The target is a DUF159 family protein from Microbacteriaceae.

Target sequence: MCASYGLDPRFDDHEYRDVVDAAVLEGLRSWAVGNDGEILRPTGKNLRNLNPILTGSSELELAWWGYLVNGAPASFASINTRSERLANAKGDLPARAIVPVSFWREMAKPSRVWHHFTAPDDGLLGLAAVTRPGRTSDGVDYTCYSIVMQPAAAHLAHVHDRMPLLISPGFAEDWLTTSNARGDLIDAAISASAPINETVRVTPAEDEKAAPRSTGGERLF

Starting binder: DDDYDDREFEELLKILERRVKYIHPAFEKFFLIEVIIFLPRRPLSRKNLKRLLRVIEKLERKVENEKVREELQKLREALERRLRR

The predicted pose of the binder on its target:
């Protein structure tokens, strides 16, 4: 499952300049400078669980990773959603979003070495997400997001058998704005992702081996 | 329950202090949301209340959106009342 990713303010946005407003890209870069290279993880609490996403109004939102139910994190796993479940859904898809990243990470097993998945030339990547509204117990409303996961491309599968569904620049408007979207939008997104999937590079990050478990740490496995 | 001990709160406050330095107009409402969710439900130490106030004051000066500025002013005044207790 994708349970961590990063955003480097030096990302190359060349592929997105005609698709996303310059002010949005500048805002994203400014946020990334302030994030100072911290890895983004689902904490289930506090401001570290709030990350920028792109929504259908072509605006950046600060959104809660995973779903909130009755004022608390959902009891079911909700930081990811399987593309197969969405493709086979009988009704309308939830509202969609795009999660902008410089890379995502997966931990290879049994070595427990983190691997970074990147675009060529420091390119920005967009991860597909679905959203729902949520409210904390103290009454704060959020957009909550779940990253859509698909089967990994063959050249990436040795690290993990799933990968985020990648949204190409050319598919972004359709992904974000299709009214009454159904499962066939998922099929179209998967088809559009195939060329991008083939460009993704994976590299081990030996200096990021899993930290020892701590009382404040989170178990993601 | 493991309440927000001072150490965890101070780590989150450091993050907010860094992010406010790089505010961009497109993110002004995001910073307001971060400040709102960052406010603990329990009393802050006087030290940490002063630190949070400094962040809010910096945001108030930097934001261009008048509605966001107005909400920050309300939060600042509320926290200043707590500091005077």
């Amino acid at each position: 499952m994708c349970a961590s990713y990063g955003l480097d303010p030096r990302f190359d946005d060349h592929e997105y300049r005609d698709v996303v407003d310059a002010a949005v890209l500048e805002g994203l870069r400014s946020w990334a400078v302030g994030n100072d290279g911290e890895i983004l993880r689902p904490t289930g609490k506090n401001l570290r669980n709030l990350n920028p996403i792109l929504t259908g109004s072509s605006e950046l939102e600060l959104a809660w990773w995973g779903y909130l139910v009755n004022g608390a994190p959902a009891s079911f796993a909700s930081i990811n959603t399987r593309s197969e479940r969405l493709a086979n859904a009988k009704g309308d898809l939830p509202a969609r979003a795009i999660v902008p990243v410089s890379f995502w990470r997966e931990m290879a097993k049994p070595s427990r070495v983190w691997h970074h998945f990147t675009a060529p030339d420091d390119g920005l990547l967009g991860l597909a997400a679905v959203t729902r509204p949520g409210r904390t117990s103290d009454g704060v409303d959020y957009t909550c997001y779940s990253i859509v996961m698909q089967p990994a491309a063959a050249h990436l599968a040795h690290v993990h058998d799933r990968m985020p569904l990648l949204i190409s620049p050319g598919f972004a408007e359709d992904w974000l704005t299709t009214s009454n979207a159904r499962g066939d939008l998922i099929d179209a997104a998967i088809s559009a992702s195939a060329p991008i999937n083939e460009t993704v590079r994976v590299t081990p990050a030996e200096d990021e081996k899993a930290a020892p478990r701590s009382t404040g740490g989170e178990r993601l496995f | 329950d493991d309440d927000y001990d001072d150490r965890e709160f101070e780590e989150l406050l450091k993050i907010l202090e860094r992010r406010v330095k790089y505010i961009h107009p497109a993110f002004e409402k995001f910073f307001l949301i971060e400040v709102i969710i960052f406010l603990p439900r329990r009393p802050l130490s006087r030290k940490n209340l002063k630190r949070l106030l400094r962040v809010i004051e910096k945001l108030e000066r930097k934001v261009e959106n008048e509605k966001v500025r107005e909400e920050l002013q309300k939060l600042r005044e509320a926290l200043e009342r707590r500091l005077r207790r």

All structures and outcomes described here come from computational predictions of the binding interface, not from experiments.

## Mutant 1: F38W

The first edit enlarges F38, which sits in the binder's second helix and rests on target L47. It is predicted to be neutral. The tryptophan lies against target N46 instead, apparently trading one contact for another. The starting design remains the template, the best design so far and the basis for the next mutant.

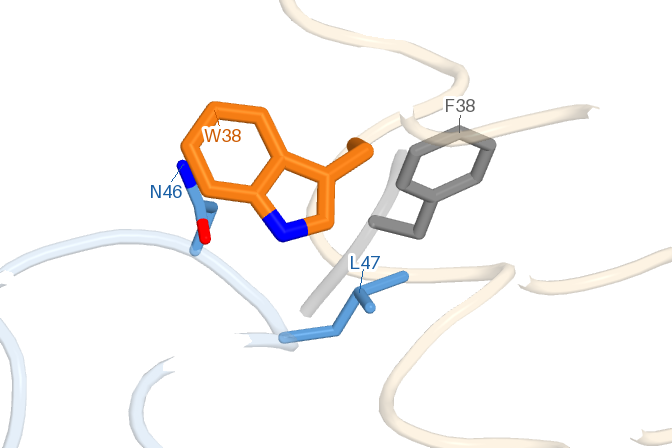
F38W beside target N46 and L47, with the old side chain gray, the new one orange and target residues blue. These views use one predicted model apiece and draw its polar contacts as dashes; a bond that most other predictions lack is treated as absent in the text.

## Mutant 2: E34M

Binder E34, also in helix 2, holds a charged side chain against target L62. With methionine here, predicted affinity is higher. M34 only grazes target L47 and L62, and binder I37 loses contact with target V140, so the likely benefit is the removal of a charge from greasy surroundings. E34M enters the template.

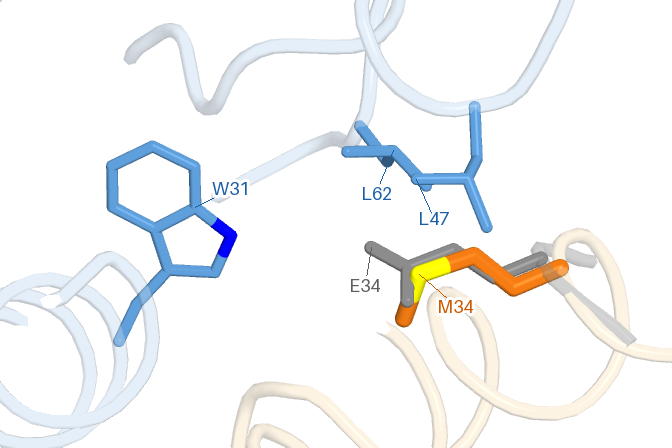
E34M with target W31, L47 and L62.

## Mutant 3: I23L

I23 lies in the loop between the binder's first two helices and has no lasting contact with the target. The leucine mutant is a poorer predicted binder. L23 makes no contact either, but the salt bridge from binder R18 to target E38 disappears. A change in loop shape might shift helix 1, though the contacts do not establish this. I23 stays.

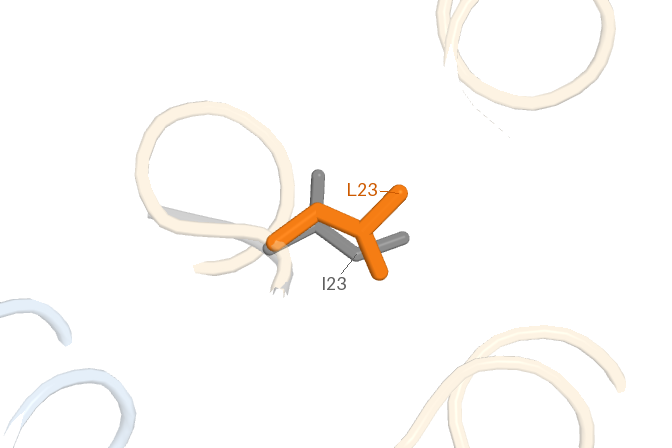
I23L, with no target residue near enough to draw.

## Mutant 4: I37L/P40K/K50R

In helix 2, I37 touches target L50 and Y142, while P40 has no stable partner on the target; neither does K50 in helix 3. Together the edits are predicted to strengthen binding. L37 now meets target D138 and V140, and binder M34 reaches target L50, although binder R19 and F27 each lose some packing. K40 and R50 form no consistent contacts. Replacing a proline may steady helix 2, but the edits cannot be judged separately. All three are carried forward.

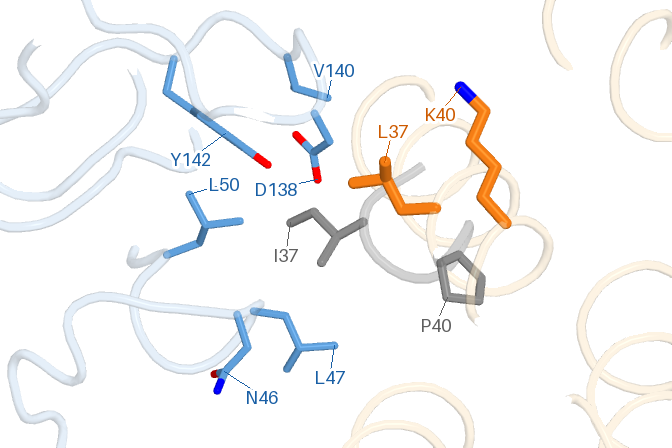
I37L and P40K near target L47, L50, D138, V140 and Y142.

## Mutant 5: I15T/I33F

Binder I15, in helix 1, lies against target L47 and R48, and I33, in helix 2, touches target V140. Predicted affinity is far lower for this pair. No reliable binding pose emerges, so there are no new contacts to read. Threonine offers less nonpolar surface and phenylalanine needs more room, so either could be responsible. Both isoleucines are retained.

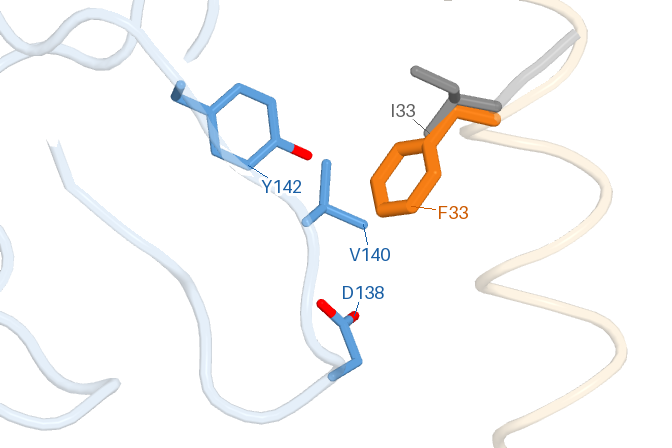
I33F, overlaid on the template's pose, with target D138, V140 and Y142.

## Mutant 6: E11R/F27L

E11 in helix 1 forms a salt bridge with target R48, while F27 in helix 2 sits against target W31, L60 and L62. The combination is predicted to be strongly deleterious. The binder docks differently, with R11 hydrogen-bonding to the backbone of target G34 and L27 touching only target L60. Repulsion between R11 and target R48 is a plausible cause, though this mutant does not isolate it. The template is unchanged.

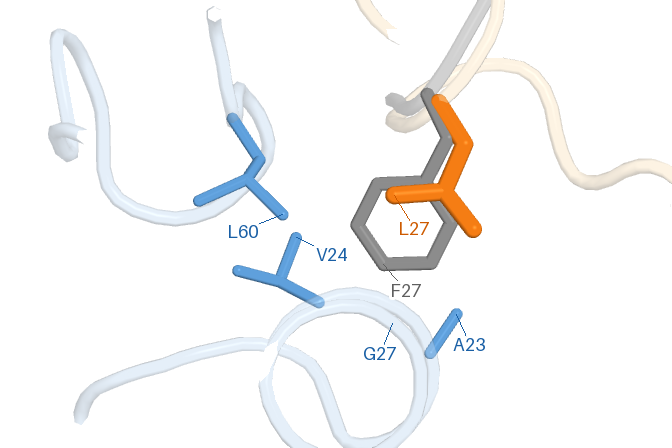
F27L with target A23, V24, G27 and L60, the template binder overlaid on the mutant's pose.

## Mutant 7: I33K

This edit puts a charge at binder position 33, where isoleucine leans on target V140. It is predicted to weaken binding. K33 still touches V140 and adds a hydrogen bond to the backbone of target D141, and binder F27 and F30 gain some packing, but the bridge from binder E11 to target R48 is lost. In this template, the new bond may not repay the cost of partly burying a lysine. I33 is kept.

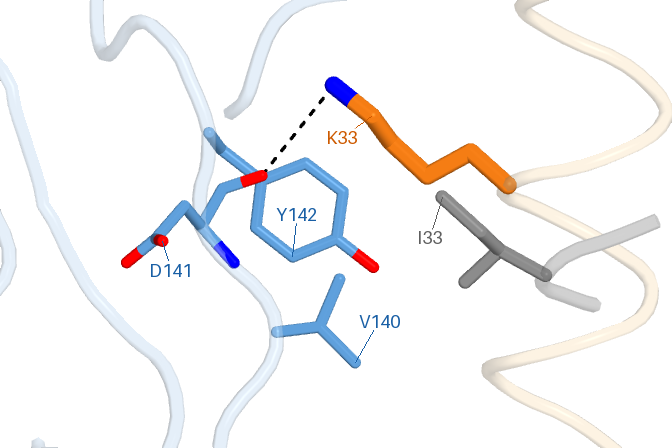
I33K with target V140, D141 and Y142.

## Mutant 8: R18Y/F27K

Binder R18, in helix 1, hydrogen-bonds to the backbone of target G34, touches D36 and pairs with E38. Binder F27 covers target W31, L60 and L62. This mutant is a much poorer predicted binder, and the model cannot place it with confidence. Tyrosine cannot form the salt bridge, and lysine brings a charge to a hydrophobic patch; either might explain the loss. Neither edit is adopted.

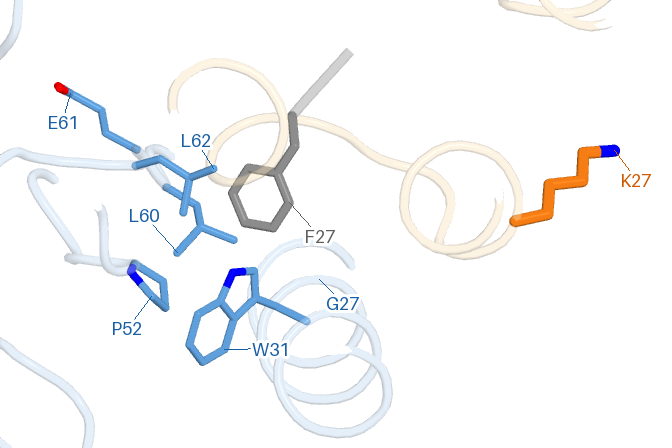
F27K, overlaid on the template's pose, with target G27, W31, P52, L60 and L62.

## Mutant 9: Y22H/F27L

Y22, near the end of helix 1, touches target V33 and G34, and F27 again starts on target W31, L60 and L62. The result is a better predicted binder. H22 keeps the tyrosine's partners, while L27 settles on target G27, S30 and W31. Along helix 2, F30 gains target E61, I33 exchanges V140 for Y142, and L37 gains L47, although the bridge from binder E11 to target R48 and a hydrogen bond from binder H24 are lost.

The smaller side chains may let helix 2 seat more comfortably. Leucine at 27 is evidently acceptable alongside H22, which casts more suspicion on E11R in mutant 6. Both edits join the template.

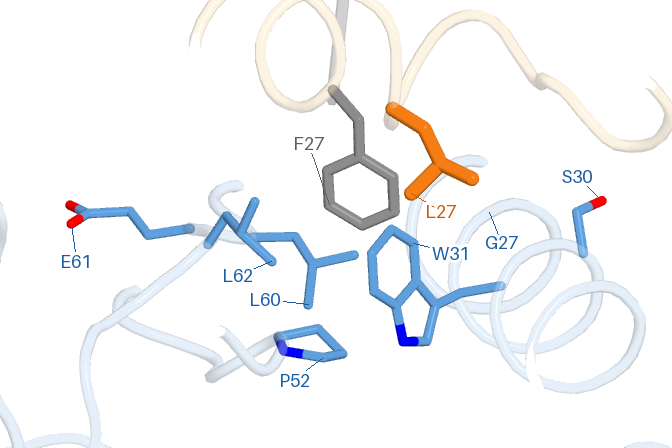
F27L with target G27, S30, W31, L60 and L62.

## Mutant 10: I15L/A26G

Binder I15 rests on target L47 and R48, while A26 in helix 2 just brushes target A23, V24 and G27. Predicted affinity falls with these edits. The binder takes another pose, in which L15 has no persistent contact and G26 lies loosely by target E59 and L60. Leucine's different branching may fit poorly, or glycine may loosen the helix. The template stands.

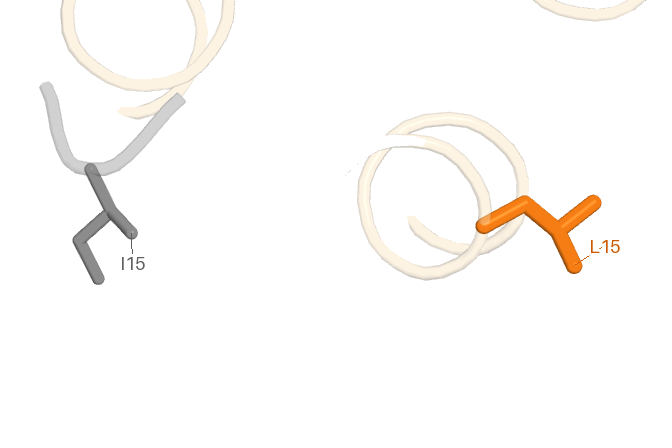
I15L, with the template binder overlaid on the mutant's pose and no target residue near enough to draw.

## Mutant 11: R19Q

R19 extends from helix 1 to lie against target W31. Glutamine here is predicted to weaken binding sharply, and no dependable pose is found. Arginine's long chain and flat, positive tip suit an aromatic ring, and the shorter, neutral glutamine probably cannot stand in for them. R19 remains.

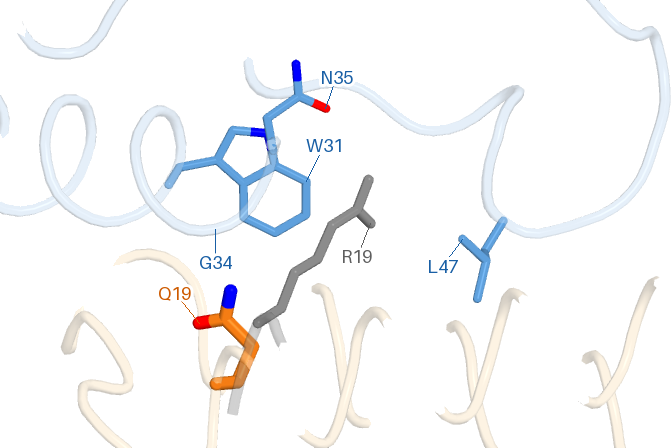
R19Q, overlaid on the template's pose, with target W31, G34, N35 and L47.

## Mutant 12: L27W/I33V/L37N

All three positions are in helix 2: L27 touches target G27, S30 and W31, I33 touches L62 and Y142, and L37 touches L47. The set is predicted to be highly deleterious, leaving no trustworthy pose. Tryptophan may crowd the target, valine may fall short, and asparagine brings a polar group to a leucine. The blame cannot be divided, and none is kept.

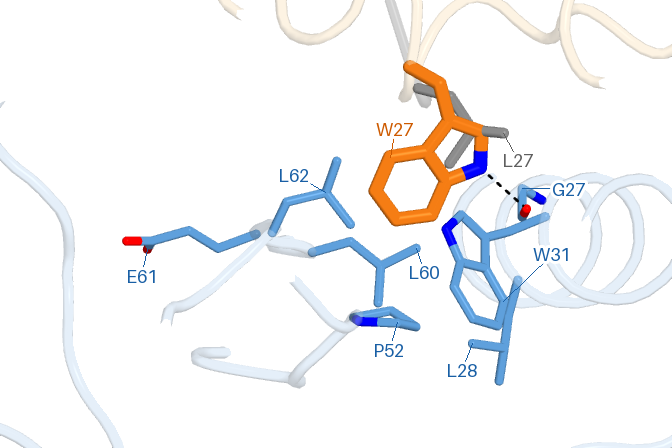
L27W with target G27, L28, W31, P52, L60 and L62.

## Mutant 13: I15F

Here binder I15, against target L47 and R48, is edited alone. Predicted affinity drops steeply, and the complex has no convincing arrangement. Phenylalanine is hydrophobic too, so size or shape is the likely problem. The poor showing of mutants carrying threonine or leucine is also consistent with a close fit for isoleucine, which stays.

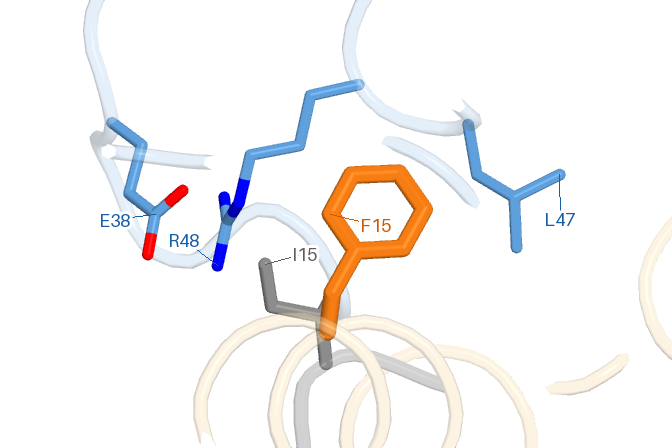
I15F with target E38, L47 and R48.

## Mutant 14: F30W/K40Y

In helix 2, F30 nestles among target W31, P52, L60, E61 and L62, and K40 now touches target D138. The double mutant is a far poorer predicted binder, with no credible pose. Tryptophan may overfill the site, while tyrosine removes a positive charge beside an aspartate. Either could matter, and both edits are dropped.

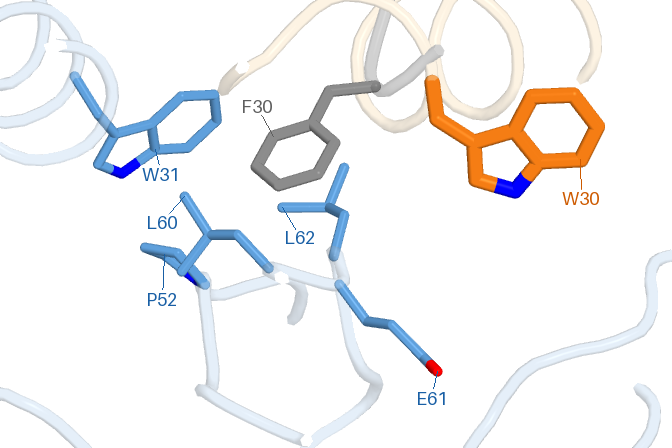
F30W, overlaid on the template's pose, with target W31, P52, L60, E61 and L62.

## Mutant 15: L12D/F38M

L12 in helix 1 lies along target N46, L47 and R48, and F38 reaches L47 from helix 2. These edits are predicted to be beneficial. D12 still touches N46 and L47 and hydrogen-bonds to the L47 backbone, while M38 preserves the contact with L47. Binder E8 gains packing on target K45 and a hydrogen bond to N46, and binder E11 recovers its bridge to R48, though binder R18 and H22 no longer press on target G34.

An acid plausibly suits this stretch, which offers a backbone amide between basic residues, but the methionine may contribute as well. Both edits go into the template.

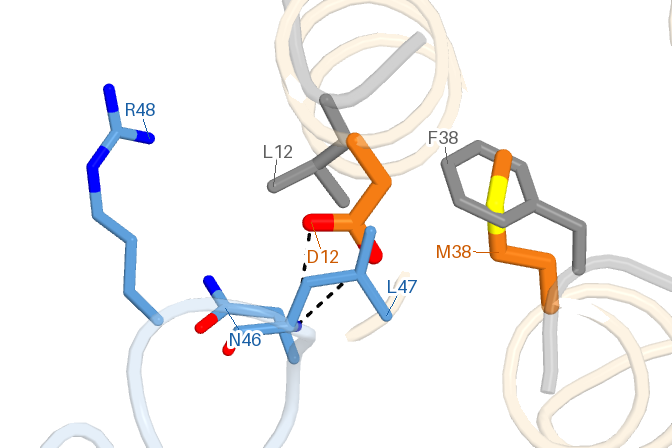
L12D and F38M with target N46, L47 and R48.

## Mutant 16: F30S/I33K/R42V

Binder F30 sits among target W31, P52 and L60 to L62, I33 touches target L62 and Y142, and R42, in the loop after helix 2, has no regular contact. Predicted affinity is essentially unchanged. S30 touches target L62 and hydrogen-bonds to its backbone, K33 meets V140 and Y142 and bonds to the D141 backbone, and V42 remains free. Binder L27 spreads onto target L60 and E61, while E8, I15 and R19 in helix 1 each lose an interaction. The gains may simply offset the losses, so the template is retained.

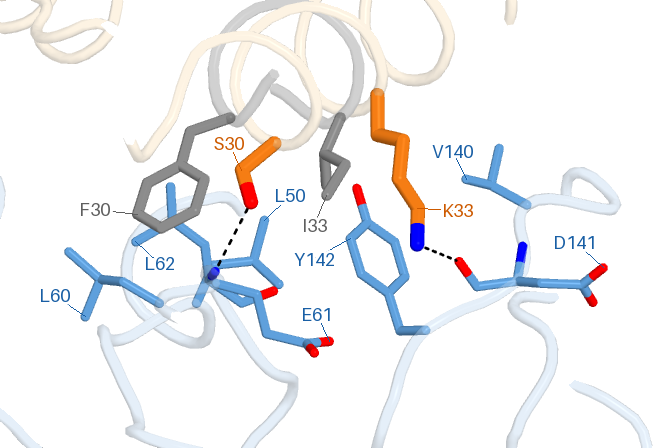
F30S and I33K with target L60, E61, L62, V140, D141 and Y142.

## The final design

The best design is mutant 15, a far better predicted binder than the start, with a confidently modelled interface. It carries L12D/Y22H/F27L/E34M/I37L/F38M/P40K/K50R.

Final binder: DDDYDDREFEEDLKILERRVKHIHPALEKFFLIMVILMLKRRPLSRKNLRRLLRVIEKLERKVENEKVREELQKLREALERRLRR

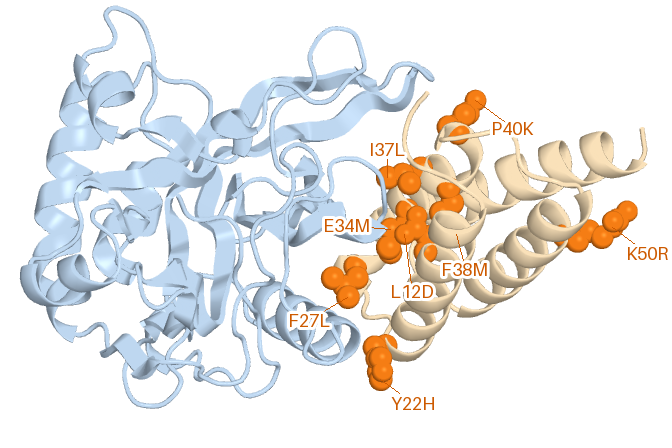
The final complex, with the target pale blue, the binder pale orange and the side chains that differ from the start as orange spheres.

## What the target wants

In helix 1, the predictions favor isoleucine at 15, against target L47 and R48, and arginine at 19, against target W31; these positions have the clearest support from single edits. They also favor acids at binder 8, 11 and 12, facing target K45 to R48, and retain R18 opposite target E38.

In helix 2, the favored face is nonpolar and moderate in size. Binder L27, F30, I33, M34, L37 and M38 cover a surface built from target W31, L47, L50, L60, L62 and Y142, with binder K40 and R41 near target D138 at the edge. Positions 30 and 33 can go polar together, with backbone hydrogen bonds, in a mutant showing no net predicted gain.

The predictions argue against phenylalanine at 15, glutamine at 19, lysine alone at 33 and even leucine at loop position 23. Tryptophan at 27 or 30, arginine at 11, tyrosine at 18 and lysine at 27 also look unfavorable, though each was tried only alongside other edits.